# Tuning a nanobody against a bacterial SnoaL-like protein

How do you cover a patch of aromatic side chains while also satisfying the charged groups around it? That was the problem posed by this site on a bacterial SnoaL-like domain-containing protein, where phenylalanines and tyrosines lie beside glutamates, an arginine and a histidine. Every structure and outcome here came from computational prediction, and none was measured at the bench.

Target: MMTHYSDNTLKVAHQGFEFFTQGLATGEWQKFLDMLTEDFTFWFPMGEFHGLNVGKERAKEFFTYVSESFHTGIQISSLDRVTSNETTVVFEFRDEGLFLGKPYKNRVAVSFDVRGDKICSYREYFGSDGKSN

Starting nanobody: EVQLVESGGGLVQPGGSLRLSCAASGFSLRYRTMSWVRQAPGKGLEWVSYIDNFFGIINYADSVKGRFTISRDNSKNTLYLQMNSLRAEDTASYYCARISPDTGEFDVWGQGTLVTVSS

A model of the two together, with the target as the first chain:
């Protein structure tokens, strides 16, 4: 027995993840933002954007803020797992960069909800391995 | 013009409290890592505390943990340092400083406000 889910969901989510990866690396977010619905929401676990955030304008503010905080960019060093159902795709990855002049490394999960040819929801989860020094 | 202006210093007895303010202009505090640093008479600079802009993490020097609290009010674009249980050793000029996201070094300083803890 196969779990059936939309090939469109995976296709849209992977395209979104590619633009998200480019945004993290370069600070050029417009391609990713163009994939978001007008009612887009995102959830972030910490800081100024803690909790639920609504709308594309709020999303633009957030992703700009990420790039300003990590001026040299964030590189995805490993895509460890992709898990999906009919509407949702979860990307588990590791990323690296510089934060306040010091090495940053993390394990991150980002969940995309897909509606039509766009992404309508984003949830980010990350932990710490205790090696922030 | 980017500026930081500290206020709230003064003379206080041991065991007393003071609240320092740092008014920022020319940039938004909410998106910058900010720090308090002090200089006791005849001594070098000593880091006191910071508040991280992205994760919201707060750290303190061991010498002030449990007695000092850093905070900010983004609507007033102002950073604060609440100092309780003050000791003679806390006598210093206190500076508010902004941290560069690239280097982790201080890139903007205030003029300082003097705190004197004396009987």
């Amino acid at each position: 027995m196969m779990t059936h889910y939309s090939d469109n969901t995976l296709k849209v989510a992977h395209q979104g993840f590619e633009f998200f990866t480019q945004g993290l690396a370069t600070g050029e977010w417009q391609k990713f933002l163009d994939m978001l619905t007008e009612d887009f929401t995102f959830w972030f676990p910490m800081g100024e954007f803690h909790g639920l955030n609504v709308g594309k304008e709020r999303a633009k503010e957030f992703f700009t803020y990420v790039s300003e905080s990590f001026h040299t960019g964030i590189q995805i060093s490993s895509l460890d797992r992709v898990t999906s159902n009919e509407t949702t795709v979860v990307f588990e990855f590791r990323d690296e960069g510089l934060f306040l002049g010091k090495p940053y490394k993390n394990r991150v999960a980002v969940s995309f909800d897909v509606r039509g040819d766009k992404i309508c929801s984003y949830r980010e989860y990350f932990g710490s391995d205790g090696k922030s020094n | 013009e980017v500026q930081l202006v500290e206020s709230g210093g003064g003379l206080v007895q041991p065991g007393g409290s003071l609240r320092l303010s740092c008014a920022a202009s020319g940039f938004s505090l909410r998106y910058r890592t900010m720090s308090w640093v002090r200089q006791a008479p005849g001594k070098g600079l000593e880091w006191v505390s910071y508040i991280d802009n992205f994760f919201g993490i707060i750290n303190y020097a061991d010498s002030v943990k449990g007695r000092f609290t850093i905070s900010r009010d983004n609507s007033k674009n102002t950073l604060y340092l609440q100092m309780n249980s003050l000791r003679a050793e806390d006598t210093a000029s206190y500076y508010c400083a902004r941290i560069s996201p690239d280097t982790g070094e201080f890139d903007v300083w205030g003029q300082g406000t003097l705190v004197t803890v004396s009987s």

Numbering is sequential along each chain, with no antibody scheme applied. Each variant was made from, and compared with, the best design so far, called the working design. All mutations were in the nanobody.

## F54→L and P101→Y

In CDR2, F54 lay among target F44, Y65, V66, S69, F70 and F99, while CDR3's P101 made a backbone hydrogen bond to target L100. Together, the mutations were predicted to strengthen binding, and both were kept. Leucine retained only Y65 and V66. Tyrosine reached E68, S69 and L100, hydrogen-bonding to E68 and the G101 backbone, which may have outweighed that loss.

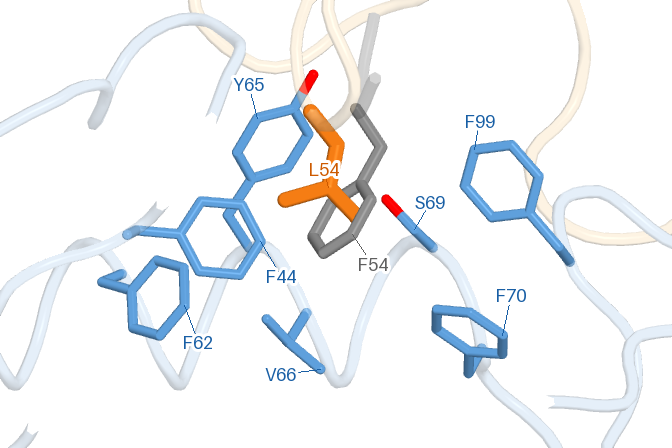
F54→L near target Y65, V66 and F70, with the old side chain gray, the new one orange and target residues blue. Each close-up shows one of several predicted models, with close polar atoms joined by dashes; only those that persist from model to model count as bonds in the text.

## F55→I and I58→R

F55 nestled against target M46, F70, F99 and F126, whereas I58 had no stable contact. Predicted affinity was far lower, and no reliable binding mode emerged. Removing a ring from that hydrophobic cluster was the likelier cause, though the added arginine could have contributed.

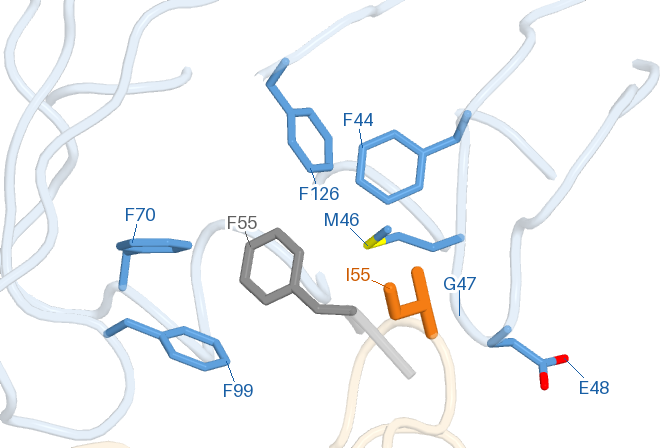
F55→I laid onto the earlier design's pose, near target M46, F70, F99 and F126.

## Y101→P

This reversion removed the tyrosine touching target E68, S69 and L100. It was predicted to weaken binding. Proline touched S69 and regained its backbone bond to L100 but did not reach E68. As a lone mutation, it showed that tyrosine was favored, probably for its greater coverage.

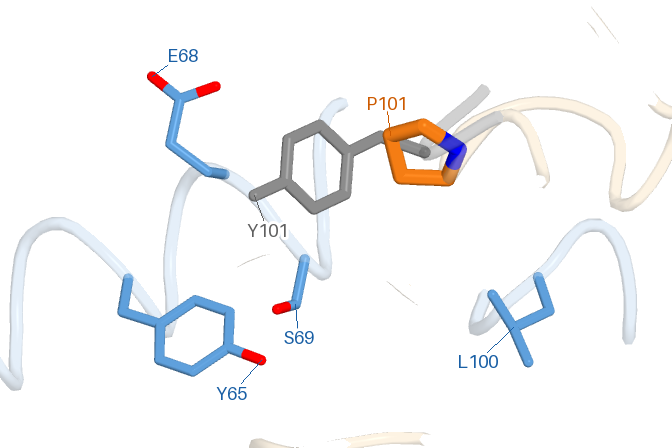
Y101→P beside target E68, S69 and L100.

## Y31→G and I99→D

CDR1's Y31 rested on target F49 and Y65 and hydrogen-bonded to E61; I99 only grazed target L100. The pair was predicted to diminish binding sharply, leaving no trustworthy pose. Either stripping away the side chain at 31 or putting a charge near a leucine could have been responsible.

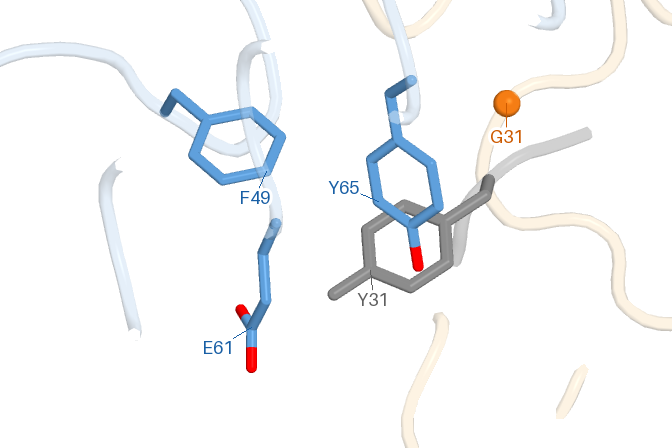
Y31→G near target F49, E61 and Y65.

## T33→V and D52→E

T33 touched target L100, and D52 touched target F99. Predicted affinity was essentially unchanged, so neither mutation was carried forward. Both replacements kept those partners, while Y101 lost its hydrogen bond to target E68. The mutations might have been individually neutral or might have cancelled out.

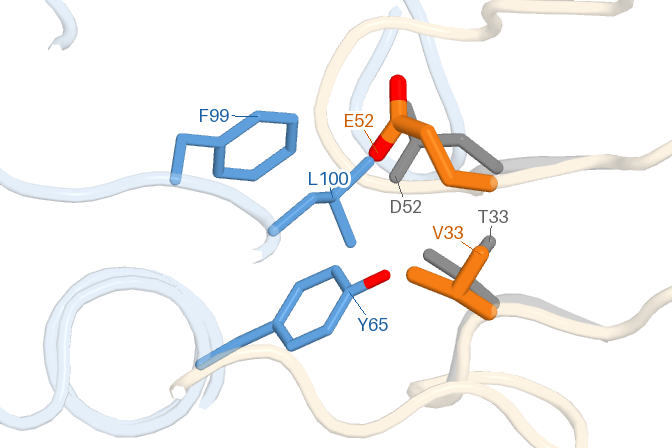
D52→E and T33→V near target F99 and L100.

## D52→T and Y101→I

D52 sat against target F99, and Y101 spanned target E68, S69 and L100. With both replaced, predicted affinity was much lower and the pose became uncertain. Isoleucine's shorter reach plausibly hurt, as proline's had, but losing the acid at 52 could also have mattered.

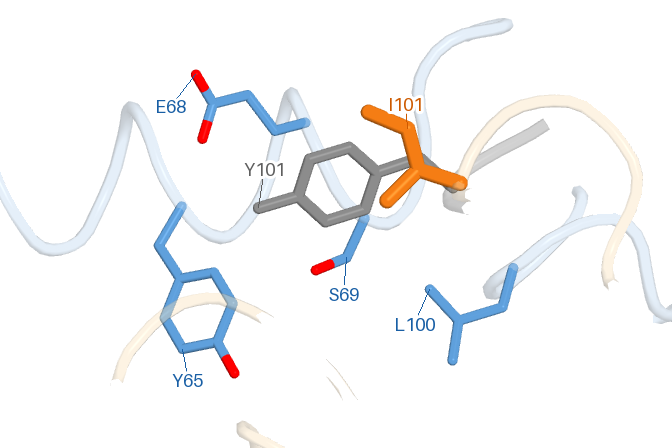
Y101→I laid onto the earlier design's pose, beside target E68, S69 and L100.

## D52→E

Here only the aspartate against target F99 changed. Glutamate was predicted to boost binding and joined the working design. It still touched F99, so the contacts did not explain the gain, although an extra methylene might fit the ring better. In hindsight, T33→V had probably masked this benefit.

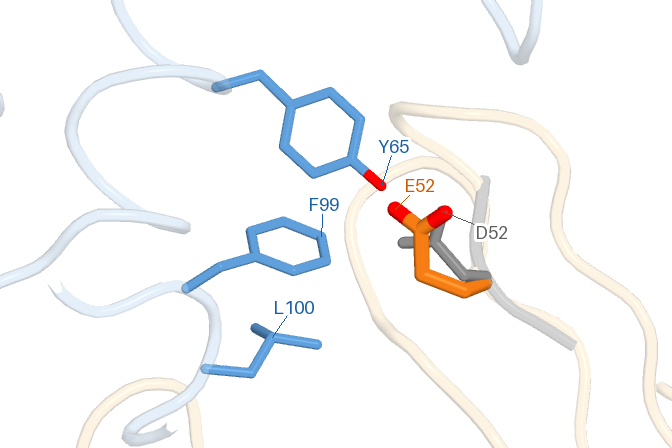
D52→E beside target F99.

## Y31→W, R32→G and D102→Y

Y31 engaged target F49, E61 and Y65, R32 brushed Y65, and D102 touched and hydrogen-bonded to target H71. The combination was predicted to weaken binding greatly. Tryptophan added E48 but lost the hydrogen bond to E61, glycine made no lasting contact, and Y102 kept only a backbone-mediated bond to H71. Extra bulk or a loosened CDR1 may have been costly.

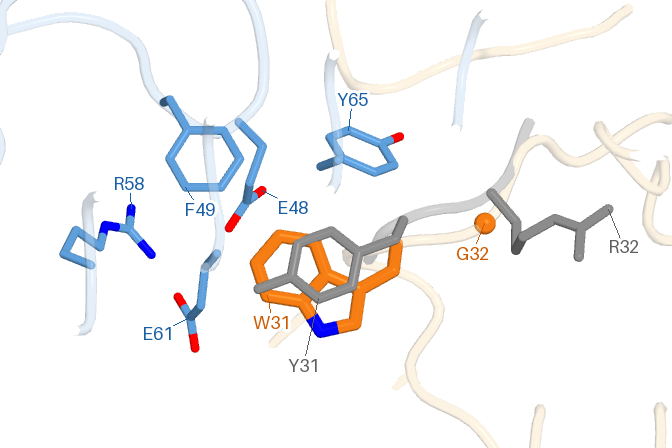
Y31→W and R32→G near target E48, F49, E61 and Y65.

## R30→Y, Y31→V and G104→M

R30 formed a salt bridge with target E48, despite lying near the like-charged R58. Y31 contacted target F49, E61 and Y65, and G104 bonded backbone to backbone with target L100. Predicted affinity was lower for this variant. Y30 hydrogen-bonded to E61, V31 kept F49 and Y65, and M104 leaned on L100. Those contacts apparently could not replace the lost salt bridge and backbone bond.

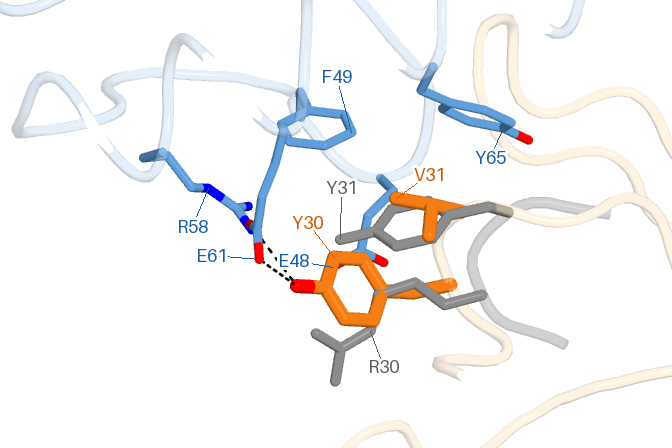
R30→Y and Y31→V near target E48, F49, R58 and E61.

## R30→L and Y31→F

These mutations removed R30's charge, paired with target E48, and Y31's hydroxyl, bonded to target E61. They were predicted to diminish binding substantially. Leucine still touched E48, and phenylalanine touched F49, E61 and Y65. Leaving both glutamates against nonpolar side chains was the likely penalty.

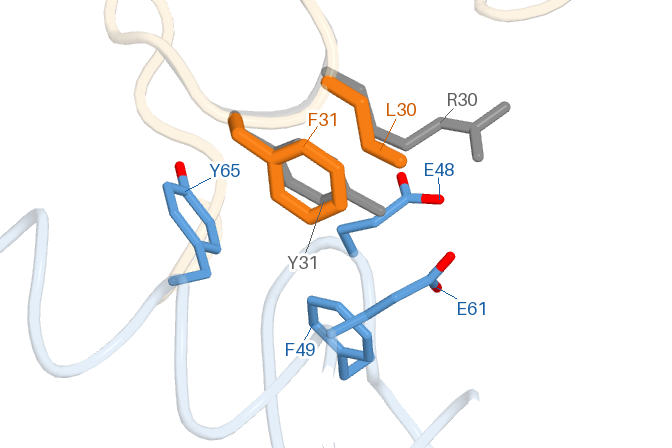
Y31→F and R30→L near target E48, F49, E61 and Y65.

## F55→L

In the working design, F55 contacted target F44, M46, F70, F99 and F126. Leucine alone made predicted affinity far lower, with no dependable placement of the nanobody. Since the isoleucine variant had fared similarly, this cluster seemed to need the size and flat face of a ring as well as hydrophobicity.

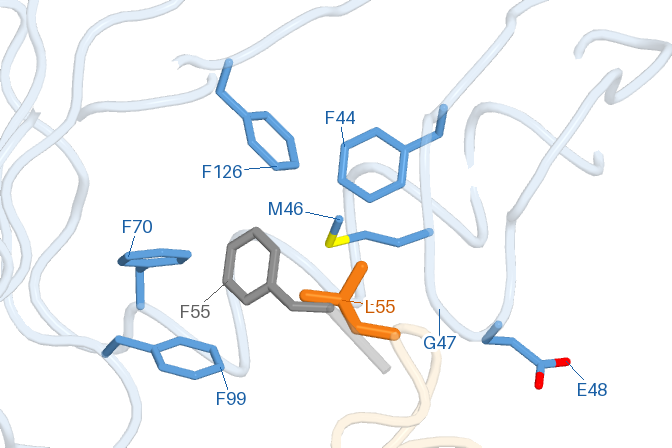
F55→L laid onto the earlier design's pose, among target F44, M46, F70, F99 and F126.

## T33→A and D102→T

T33 lay against target L100, and D102 hydrogen-bonded to target H71. This pair was predicted to strengthen binding, and both entered the working design. Alanine only skimmed L100, while threonine touched H71 without the hydrogen bond. The thinner contacts offered no clear explanation, and neither mutation could be credited separately.

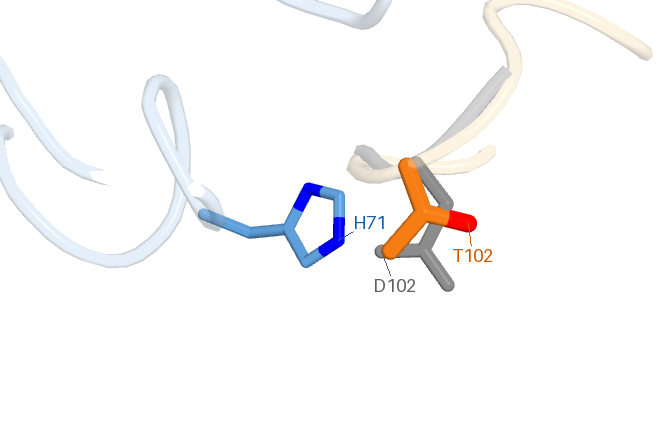
D102→T beside target H71.

## Y31→L

Y31 still covered target F49 and Y65 and hydrogen-bonded to E61. Swapping in leucine left predicted affinity about level, and the working design stayed as it was. Leucine touched E48, F49 and Y65, while the nanobody's R30 gained a salt bridge to E61, perhaps compensating for the missing hydroxyl.

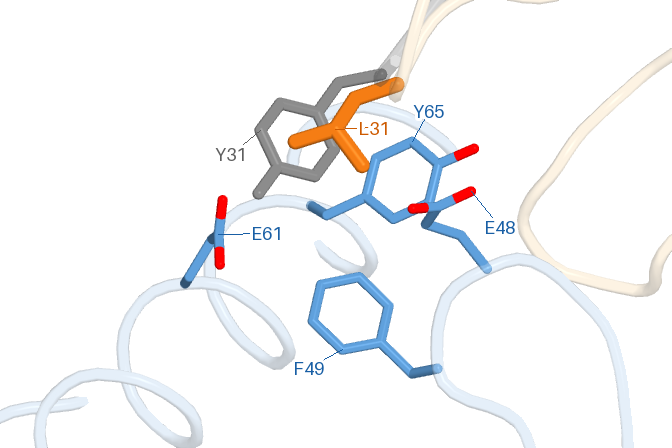
Y31→L near target E48, F49, E61 and Y65.

## Y31→L, L54→F and F106→P

Y31 had the same partners, L54 touched target Y65, V66 and F99, and F106 had no persistent target contact. Predicted affinity was higher, and all three mutations were kept. L31 behaved as before, the restored F54 added target F44 and F70, and P106 stayed off the target. Y101 lost its hydrogen bond to E68, suggesting that bond was dispensable. Fuller aromatic contact at 54 was a plausible cause of the gain, though proline may have helped by shaping CDR3.

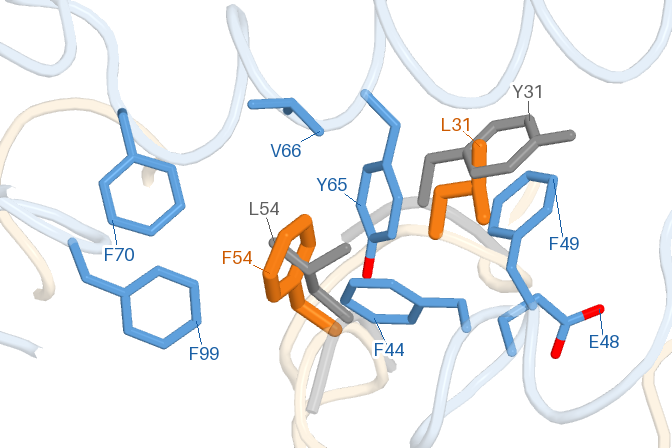
L54→F and Y31→L near target F44, F49, Y65 and F70.

## L31→R and A33→S

L31 rested against target E48, F49 and Y65, with A33 at the edge of target L100. The mutations were predicted to weaken binding severely. Arginine formed salt bridges with E48 and E61 but lost F49, and serine still only grazed L100. The nanobody's N53 and F54 also lost backbone hydrogen bonds to the target, so the new ion pairs may have come at the expense of CDR2's fit.

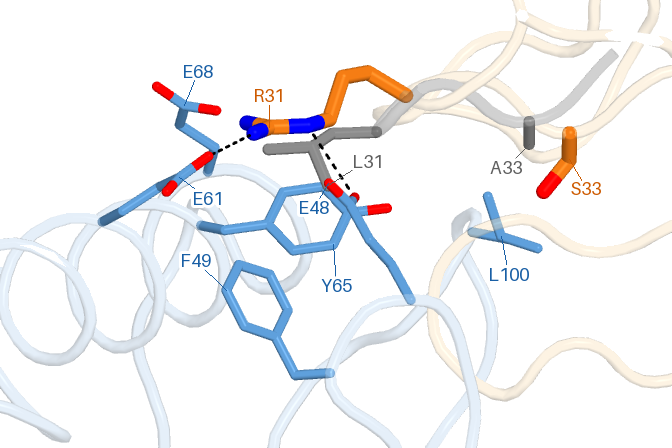
L31→R and A33→S near target E48, F49, E61 and L100.

## What this target wants from a binder

The best design came from Y31→L, L54→F and F106→P, with E52, Y101, A33 and T102 carried forward. Its interface was confidently modelled, and its predicted affinity was far higher than at the start.

Final nanobody: EVQLVESGGGLVQPGGSLRLSCAASGFSLRLRAMSWVRQAPGKGLEWVSYIENFFGIINYADSVKGRFTISRDNSKNTLYLQMNSLRAEDTASYYCARISYTTGEPDVWGQGTLVTVSS

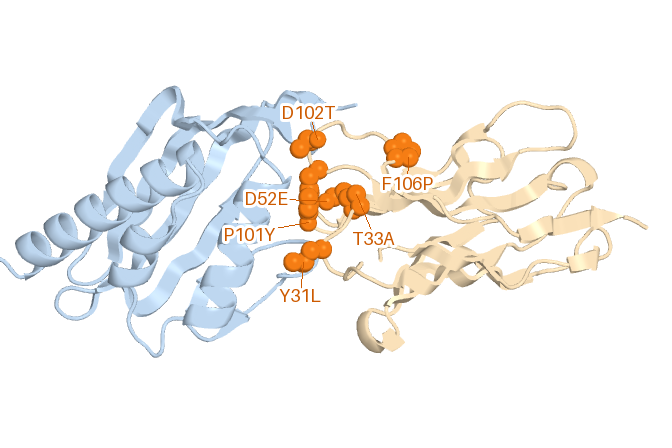
The final complex, with the target pale blue, the nanobody pale orange and side chains that differ from the start as orange spheres.

The predictions favored an aromatic core in CDR2. F55, against target F70, F99, Y104 and F126, had the clearest support. F54 covered the neighboring patch, although leucine was tolerated there. Glutamate outdid aspartate at 52.

Around that core, they favored Y101 across target E68, S69 and L100, and leucine or tyrosine at 31 over target F49 and Y65. R30 paired with target E48 and E61, while N53, N74 and the G104 backbone supplied hydrogen bonds. A33, T102 and P106 were supported only in combinations.

The clearest things to avoid were an aliphatic side chain at 55 and proline at 101. Variants that removed R30's charge, or put glycine, tryptophan or arginine at 31, also had lower predicted affinity, though each carried other mutations.